Q: What is the target, and what is the starting binder?

A: The target is an integron gene cassette protein from Erythrobacter, possibly a single domain of it. The binder is a 94-residue minibinder.

Target: MADYLGKQLKSDEMIDLLETHALEVVYHFDHFHEGAPDEYRITDASAGFEMLLDESQKVRTVFCYVSAEGGISAIDPAIVGVPFLHSIAEVEATGRTMECEFSSKEGIEFLGRELSWAKLTFGARAWHYEFENAALRKVTLMEGWSAP

Starting binder: MTLREQIKEILKKNGAKKFRIEIDEDGSSVRVLVNFSDDPKDTTLIDNIYIEADDDGKPKVIRFSLDDDDATVKAFEQIVELLKKSPEFKPAKR

Here is the predicted structure of the unmutated complex.
């Protein structure tokens, strides 16, 4: 999954993915002028991922569902393309080894659920790890902006 | 005020700078994506929640992701509370 970040929707890699998994691209226009740019979305509920593409049709975000959630199956760890790290401490140690920026937040209470996250940032890219009750629930692969 | 306008007010009160509110045609599902950054280069919408009305019209949180902290949590909790009381939010017609 990580190798898809920054790929164009019309790239050979993306076309192969869409055809192999029989995926549809859903277009979202900013009809109500809410400040969000137009985006394209791809969801593979059986493979356990969701992609957000920007208005230029580049892959900017990949949600990898480590725990099955809301009709999306758990992803096979082998296809994610980044380490599955199972604690904030492991993410921090990995960040030291990779010499990249680390950030985290603990003690988040949301709708009766106990949540935390840790993020590794390197340039415009980030690996975001979400935990519930200290168990990894989601890995989000990001390219948050294009450098000028 | 429409449901969309009420959600927009919640997001603005909590400091959201960029957001997308998606309500299906029959009002049976809501997805909200947010970004709290003023940086025009930051177009990520990691903070999101997807909520469906159950058979009784009550909001059921289907999926979510959190990257921000208190502001996102507060906004999303307020949106869930709004949906419990909104007559526009109702079960799918099938």
């Amino acid at each position: 999954m990580a190798d898809y970040l920054g790929k164009q929707l019309k790239s050979d890699e993306m076309i192969d993915l869409l055809e192999t998994h029989a995926l549809e691209v859903v277009y979202h226009f900013d009809h109500f002028h809410e400040g969000a740019p137009d985006e394209y979305r791809i969801t593979d509920a059986s493979a356990g991922f969701e992609m957000l593409l920007d208005e230029s049709q580049k892959v900017r975000t990949v949600f990898c569902y480590v725990s099955a959630e809301g009709g999306i199956s758990a992803i096979d760890p082998a296809i994610v393309g980044v380490p599955f790290l199972h604690s904030i401490a492991e993410v921090e140690a990995t960040g030291r080894t990779m010499e990249c920026e680390f950030s985290s937040k603990e003690g988040i209470e949301f709708l009766g659920r106990e949540l935390s996250w840790a993020k590794l940032t390197f340039g415009a890219r980030a690996w975001h790890y979400e935990f519930e009750n200290a168990a990894l629930r989601k890995v989000t692969l990001m390219e948050g902006w294009s450098a000028p | 005020m429409t449901l969309r306008e009420q959600i927009k007010e919640i997001l603005k009160k909590n400091g959201a700078k960029k957001f997308r509110i998606e309500i299906d045609e029959d009002g049976s599902s809501v997805r909200v994506l947010v970004n709290f950054s003023d940086d025009p280069k930051d177009t990520t919408l990691i903070d999101n929640i997807y909520i469906e009305a159950d058979d009784d019209g009550k909001p059921k949180v289907i999926r979510f992701s959190l990257d921000d902290d208190d502001a996102t949590v507060k906004a999303f909790e307020q949106i869930v509370e709004l949906l419990k009381k909104s007559p526009e939010f109702k079960p799918a017609k099938r």

Q: Where is the site?

A: It spans the target's strands and nearby loops, mixing charged residues such as Glu34, Glu39 and Arg41 with nonpolar ones such as Leu52, Phe110 and Met142. Every structure and outcome discussed here is computed, not measured. Each design is compared with the baseline, the best binder so far.

Q: How would E77A in the binder change the interaction with the target?

A: It likely wouldn't change the predicted interaction, so the baseline stays. Glu77, in the second helix, rests against the target's Phe110, while alanine only grazes Phe110 and Leu111. The longer side chain appears dispensable.

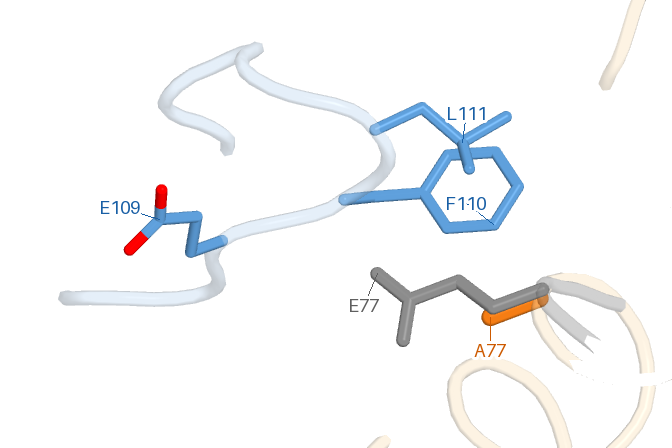
E77A near the target's Phe110 and Leu111, with the old side chain gray, the new one orange and target residues blue. Throughout, dashed lines are the polar contacts of just the one model drawn; the description keeps to bonds found in a majority of the models.

Q: Would the K8R/R20F/F76H variant be a stronger or a weaker candidate?

A: Neither; it is predicted to be equivalent and is set aside. Arg8 forms a salt bridge with the target's Glu34 that lysine lacked. Phe20 lies against the target's His28 and Glu39, giving up arginine's hydrogen bonds to the target backbone. His76 keeps the contact with the target's Phe110. Gains and losses may cancel.

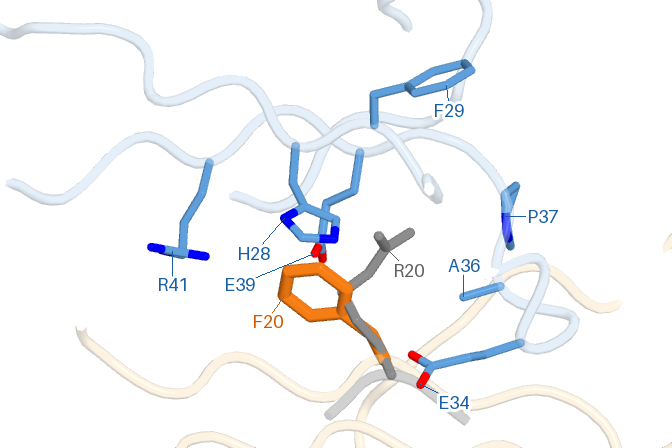
R20F with the target's His28, Phe29, Pro37 and Glu39.

Q: What does E22L/R63Q do to binding?

A: It weakens predicted binding and is dropped. Glu22, in the first strand, hydrogen-bonds to the target's His28 and pairs with its Arg41; leucine can do neither. Arg63, in the fourth strand, reaches the target's Tyr65, Glu69, Gly70 and Ile72, with a hydrogen bond to the Gly70 backbone. The shorter glutamine retains only Tyr65. Either loss could be responsible.

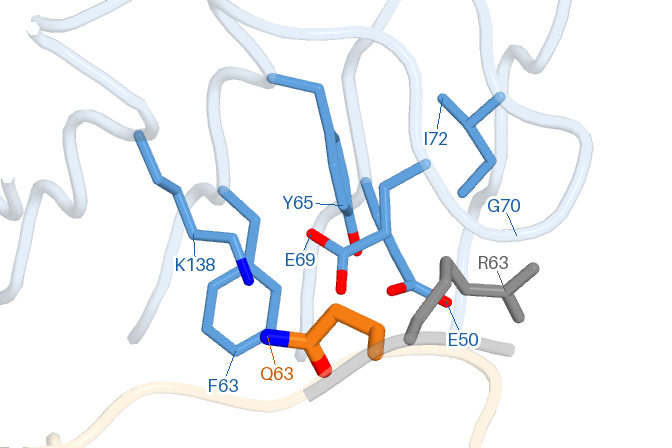
R63Q with the target's Tyr65, Glu69, Gly70 and Ile72.

Q: How would L33R/E77D affect the interaction?

A: The predicted interaction stays about the same, as does the baseline. Leu33, in the second strand, makes only glancing contacts. Arginine there pairs with the target's Glu39 and meets Leu52, but also approaches the positive Arg41, which may offset the attraction. Asp77 still touches the target's Phe110.

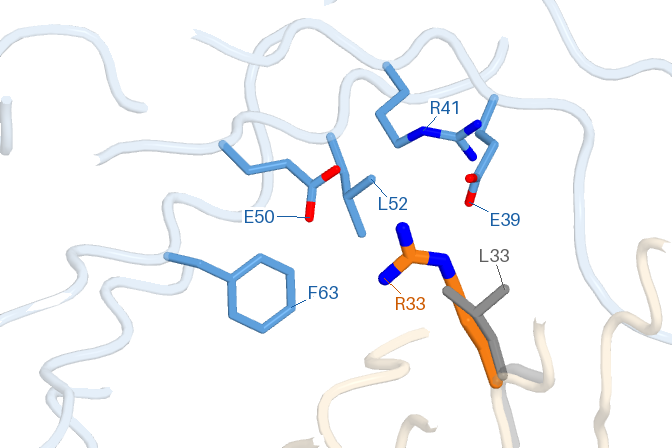
L33R with the target's Glu39, Arg41 and Leu52.

Q: Would D67L make a stronger or a weaker candidate?

A: Stronger, by prediction, and it becomes the baseline. Asp67, in a loop, forms a salt bridge with the target's Lys119 and hydrogen bonds with His128 and, through its backbone, Trp117. Leucine loses these and merely brushes the target's Ile108 and Trp117. Meanwhile the binder's Leu66 moves from the target's Phe110 to His128, and Leu45 and Ile46 gain contacts. Removing a charge that is costly to strip of water may let the binder settle better.

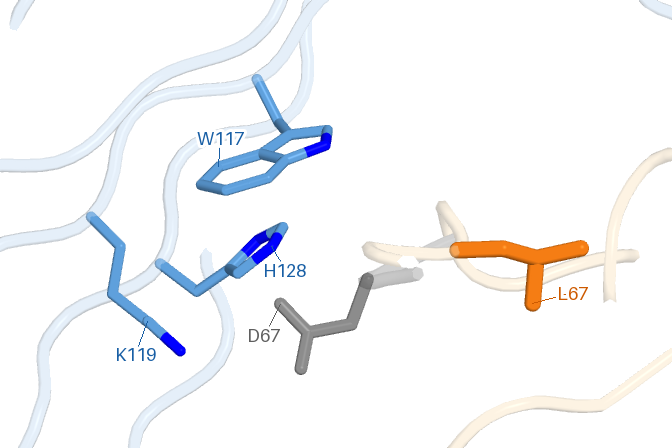
D67L with the target's Trp117, Lys119 and His128.

Q: What does L33G/T44I/I46T do to binding?

A: It strengthens predicted binding, and all three substitutions join the baseline. Loop residue Thr44 hardly reaches the target, whereas isoleucine nestles against its Leu52, Asp54 and Arg60. Thr46 keeps the target's Thr61 but loses Met142, and Gly33 gives up leucine's contact with the target's Arg41. The backbone of the binder's Leu45 also gains a hydrogen bond to the target's Glu39. The added nonpolar packing at 44 is a plausible cause, but no design separates the three.

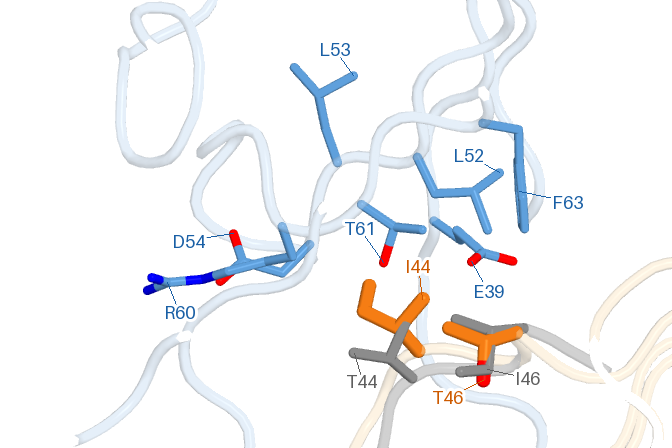
T44I/I46T with the target's Leu52, Asp54, Arg60 and Thr61.

Q: How would F19Y change the interaction?

A: No real change is predicted, so it is not kept. Either ring at this first-strand position lies against the target's Glu34, and the added hydroxyl finds no evident partner.

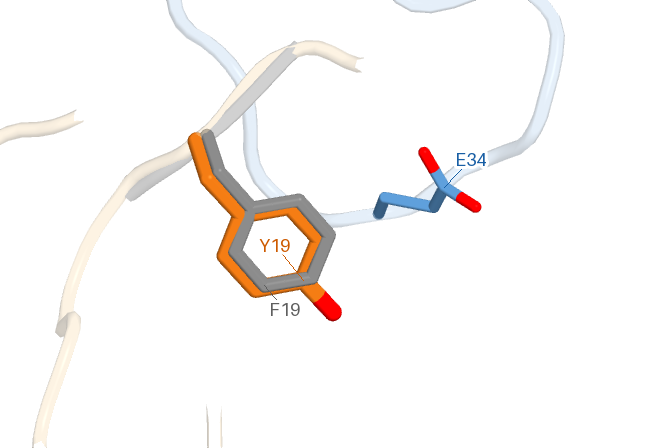
F19Y beside the target's Glu34.

Q: Would the F19H/E22T variant be stronger or weaker?

A: Weaker, the predictions suggest, so the baseline stands. The smaller His19 only skims the target's Glu34 and Ala36. Thr22 loses glutamate's bonds to the target's His28 and Arg41, and the binder's Leu66 slips off the target's His128 and Thr140. This is the second weaker design lacking Glu22, though each carries another substitution too.

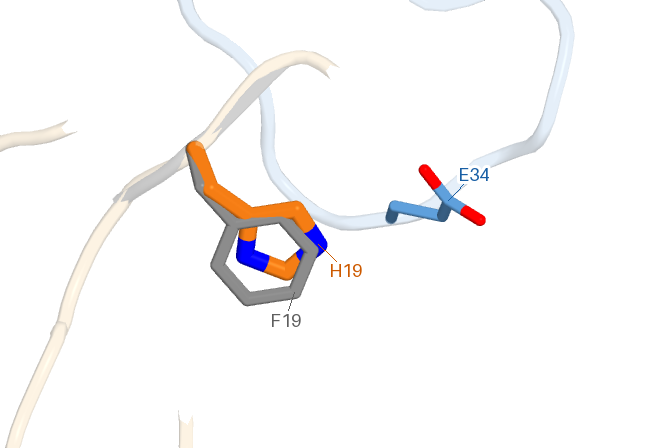
F19H beside the target's Glu34.

Q: What does I21V/L66M do to binding?

A: Nothing notable; predicted binding holds steady and neither is adopted. Val21 comes closer than isoleucine to the target's Glu34 and hydrogen-bonds to it through the backbone. Met66 keeps leucine's contacts with the target's His128, Glu130 and Thr140, and adds Phe63 and Met142. More contacts do not necessarily make a better design.

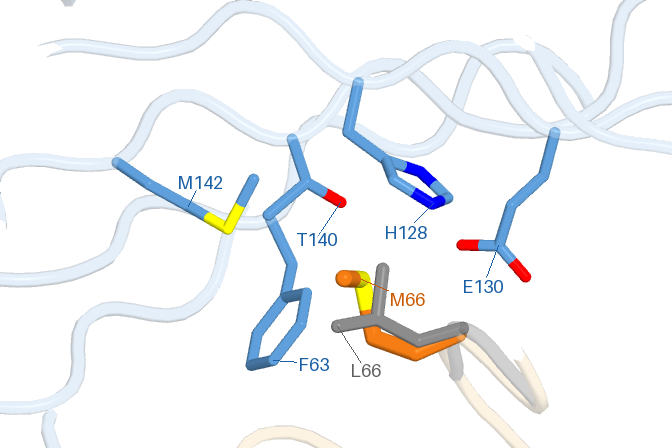
L66M with the target's Phe63, His128, Thr140 and Met142.

Q: How would F19Y/D47K alter the interaction?

A: It is predicted to strengthen it, and both enter the baseline. Tyr19 still rests on the target's Glu34. Since F19Y alone made no difference, D47K is the likely source, yet neither aspartate nor lysine at this third-strand position touches the target consistently. The binder's Leu66 gains the target's Phe63 and Met142, and the backbone of the binder's Asp68 bonds to the target's Trp117. Reversing the charge may suit an acidic target or help the binder's fold, but direct contacts don't settle it.

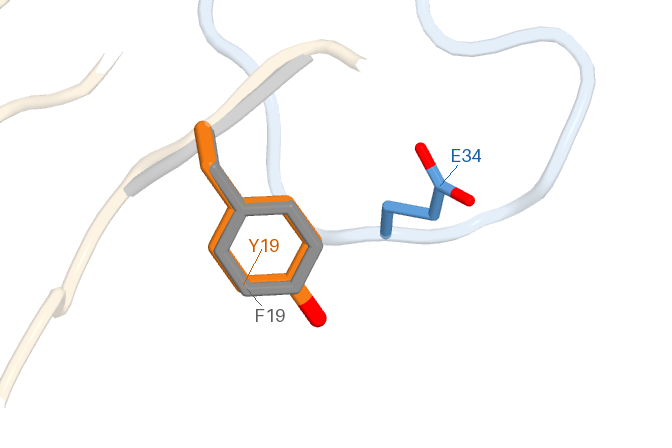
F19Y and the target's Glu34.

Q: Would I49M/D70P be a stronger or a weaker candidate?

A: Neither; it is modelled as equivalent, leaving the baseline in place. Met49, in the third strand, has less contact with the target's Phe110 than isoleucine does. Pro70, in the second helix, loses aspartate's salt bridge with the target's Lys105. Neither contact seems essential.

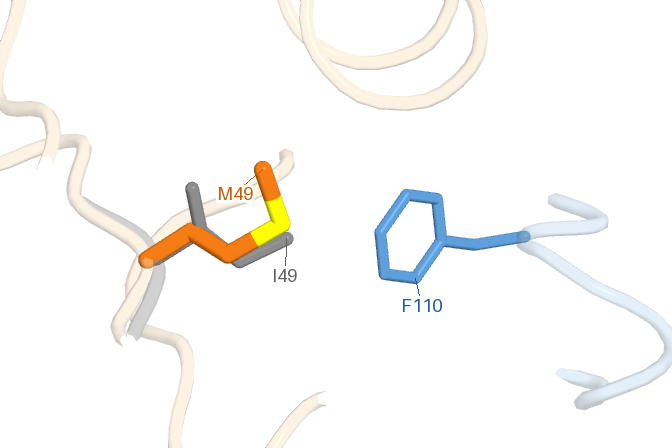
I49M beside the target's Phe110.

Q: What does R20I/D69S/F76G do to binding?

A: Predicted binding is little changed, and the design is not carried forward. Ile20 touches the target's His28 and Glu39 but loses arginine's salt bridge to Glu39 and hydrogen bond to the Pro37 backbone. Ser69 gives up a faint contact with the target's Lys105, and Gly76 nearly lets go of its Phe110. The binder's Arg31 now pairs with that Glu39 and its Val61 meets Phe110, which may compensate.

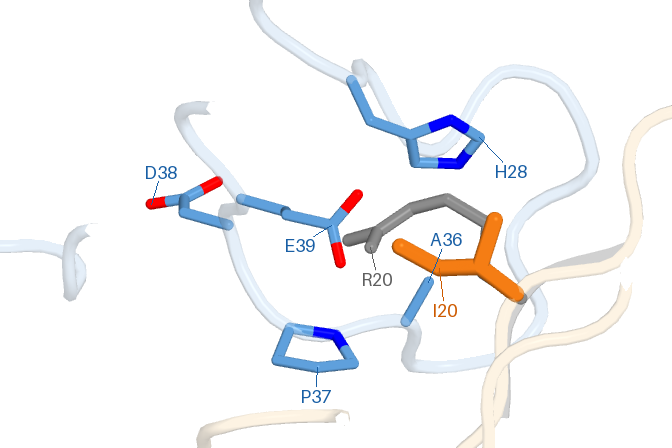
R20I with the target's His28, Ala36, Pro37 and Glu39.

Q: How would K18L/I21L change the interaction?

A: It is expected to weaken it, so both are discarded. Residue 18 shifts from the target's Pro37 to Glu34, and residue 21 loses its slight contact with Glu34. Their neighbours move too: Tyr19 leaves the target's Glu34 for Pro37, Arg20 leaves the target's His28, and Glu22 trades the target's Arg41 for His28. The first strand appears to sit less well, though the blame can't be divided.

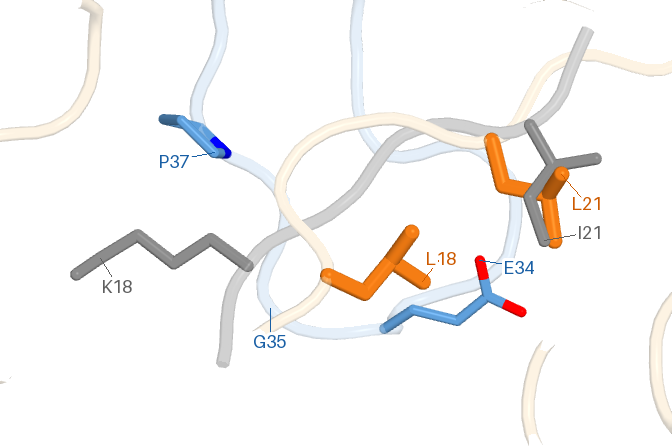
K18L/I21L with the target's Glu34, Gly35 and Pro37.

Q: Would the R31A variant be stronger or weaker?

A: Neither, in the predictions, so Arg31 stays. This second-strand arginine lies against the target's Arg41, and alanine removes both the repulsion and the packing. The binder's Glu22 again swaps its salt bridge with Arg41 for a hydrogen bond to the target's His28, so that swap need not be harmful.

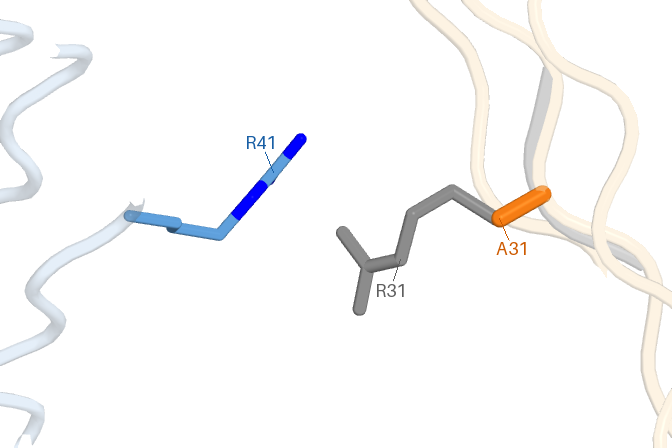
R31A beside the target's Arg41.

Q: What does Y19F do to binding?

A: Predicted binding holds steady, and the baseline keeps tyrosine. Phenylalanine makes the same contact with the target's Glu34. This reversal supports crediting the earlier gain to D47K.

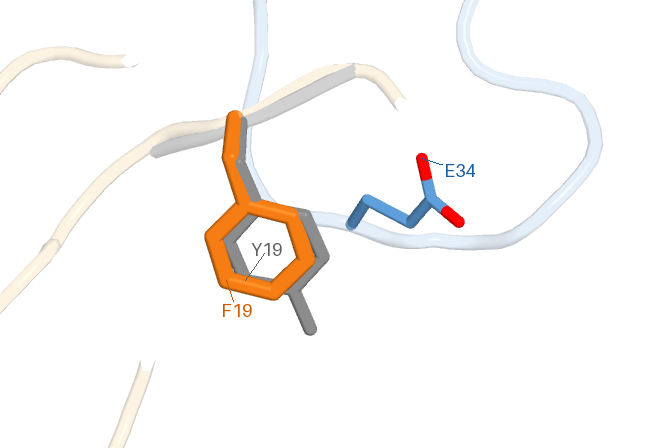
Y19F beside the target's Glu34.

Q: How would L67Q change the interaction?

A: It would weaken the predicted interaction and is not kept. In this baseline Leu67 sits against the target's Phe110. Glutamine instead turns to the target's His128 and hydrogen-bonds to Thr140. The binder's Ser65 loses its hydrogen bond to the target's Lys138, and its Leu66 leaves the target's Phe63. With aspartate and glutamine both trailing leucine, this position seems to prefer a nonpolar side chain over extra hydrogen bonds.

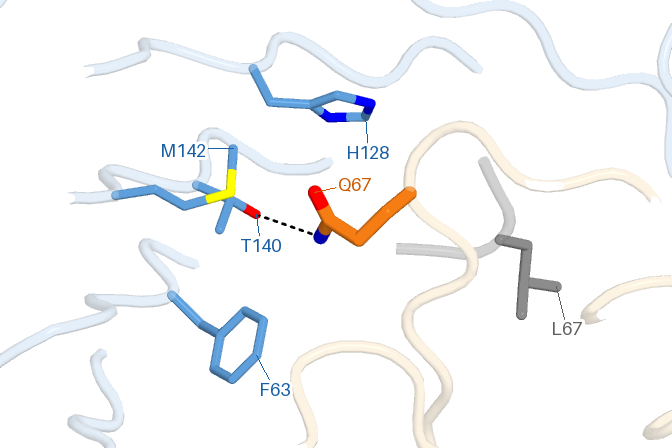
L67Q, with the old binder laid onto the new pose, near the target's Phe63, His128, Thr140 and Met142.

Q: Which design is best overall?

A: The one carrying F19Y/L33G/T44I/I46T/D47K/D67L. It is predicted to be far better than the starting binder, with a confidently modelled interface.

Final binder: MTLREQIKEILKKNGAKKYRIEIDEDGSSVRVGVNFSDDPKDTILTKNIYIEADDDGKPKVIRFSLLDDDATVKAFEQIVELLKKSPEFKPAKR

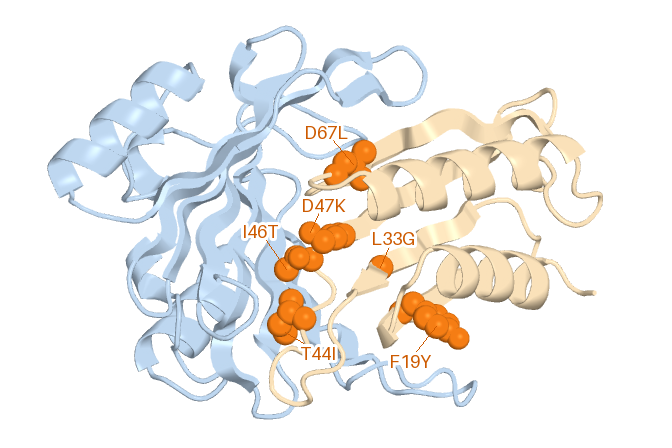
The whole final complex, with the target pale blue, the binder pale orange and side chains that differ from the start as orange spheres.

Q: What does this target want from a binder?

A: The predictions favor a hydrophobic core in the binder's fourth strand and following loop. Phe64, never varied, meets the target's Phe110, Arg113, Leu115 and Arg137. Leucine or methionine at 66 covers the target's Phe63, His128, Thr140 and Met142, and leucine at 67 meets its Phe110. Beside them, the long Arg63 spans the target's Tyr65 to Ile72.

Elsewhere the predictions favor lysine over aspartate at binder position 47, and Ile44 against the target's Leu52, as tested together with Gly33 and Thr46. The first strand does well with phenylalanine or tyrosine at 19, against the target's Glu34, and glutamate at 22, near the target's His28 and Arg41. Binder positions 20, 31, 49, 69, 70, 76 and 77 tolerate the substitutions tried.

The predictions argue against aspartate or glutamine at 67, and against the pairs E22L/R63Q, F19H/E22T and K18L/I21L. An added salt bridge or hydrogen bond is no guarantee of better predicted binding here.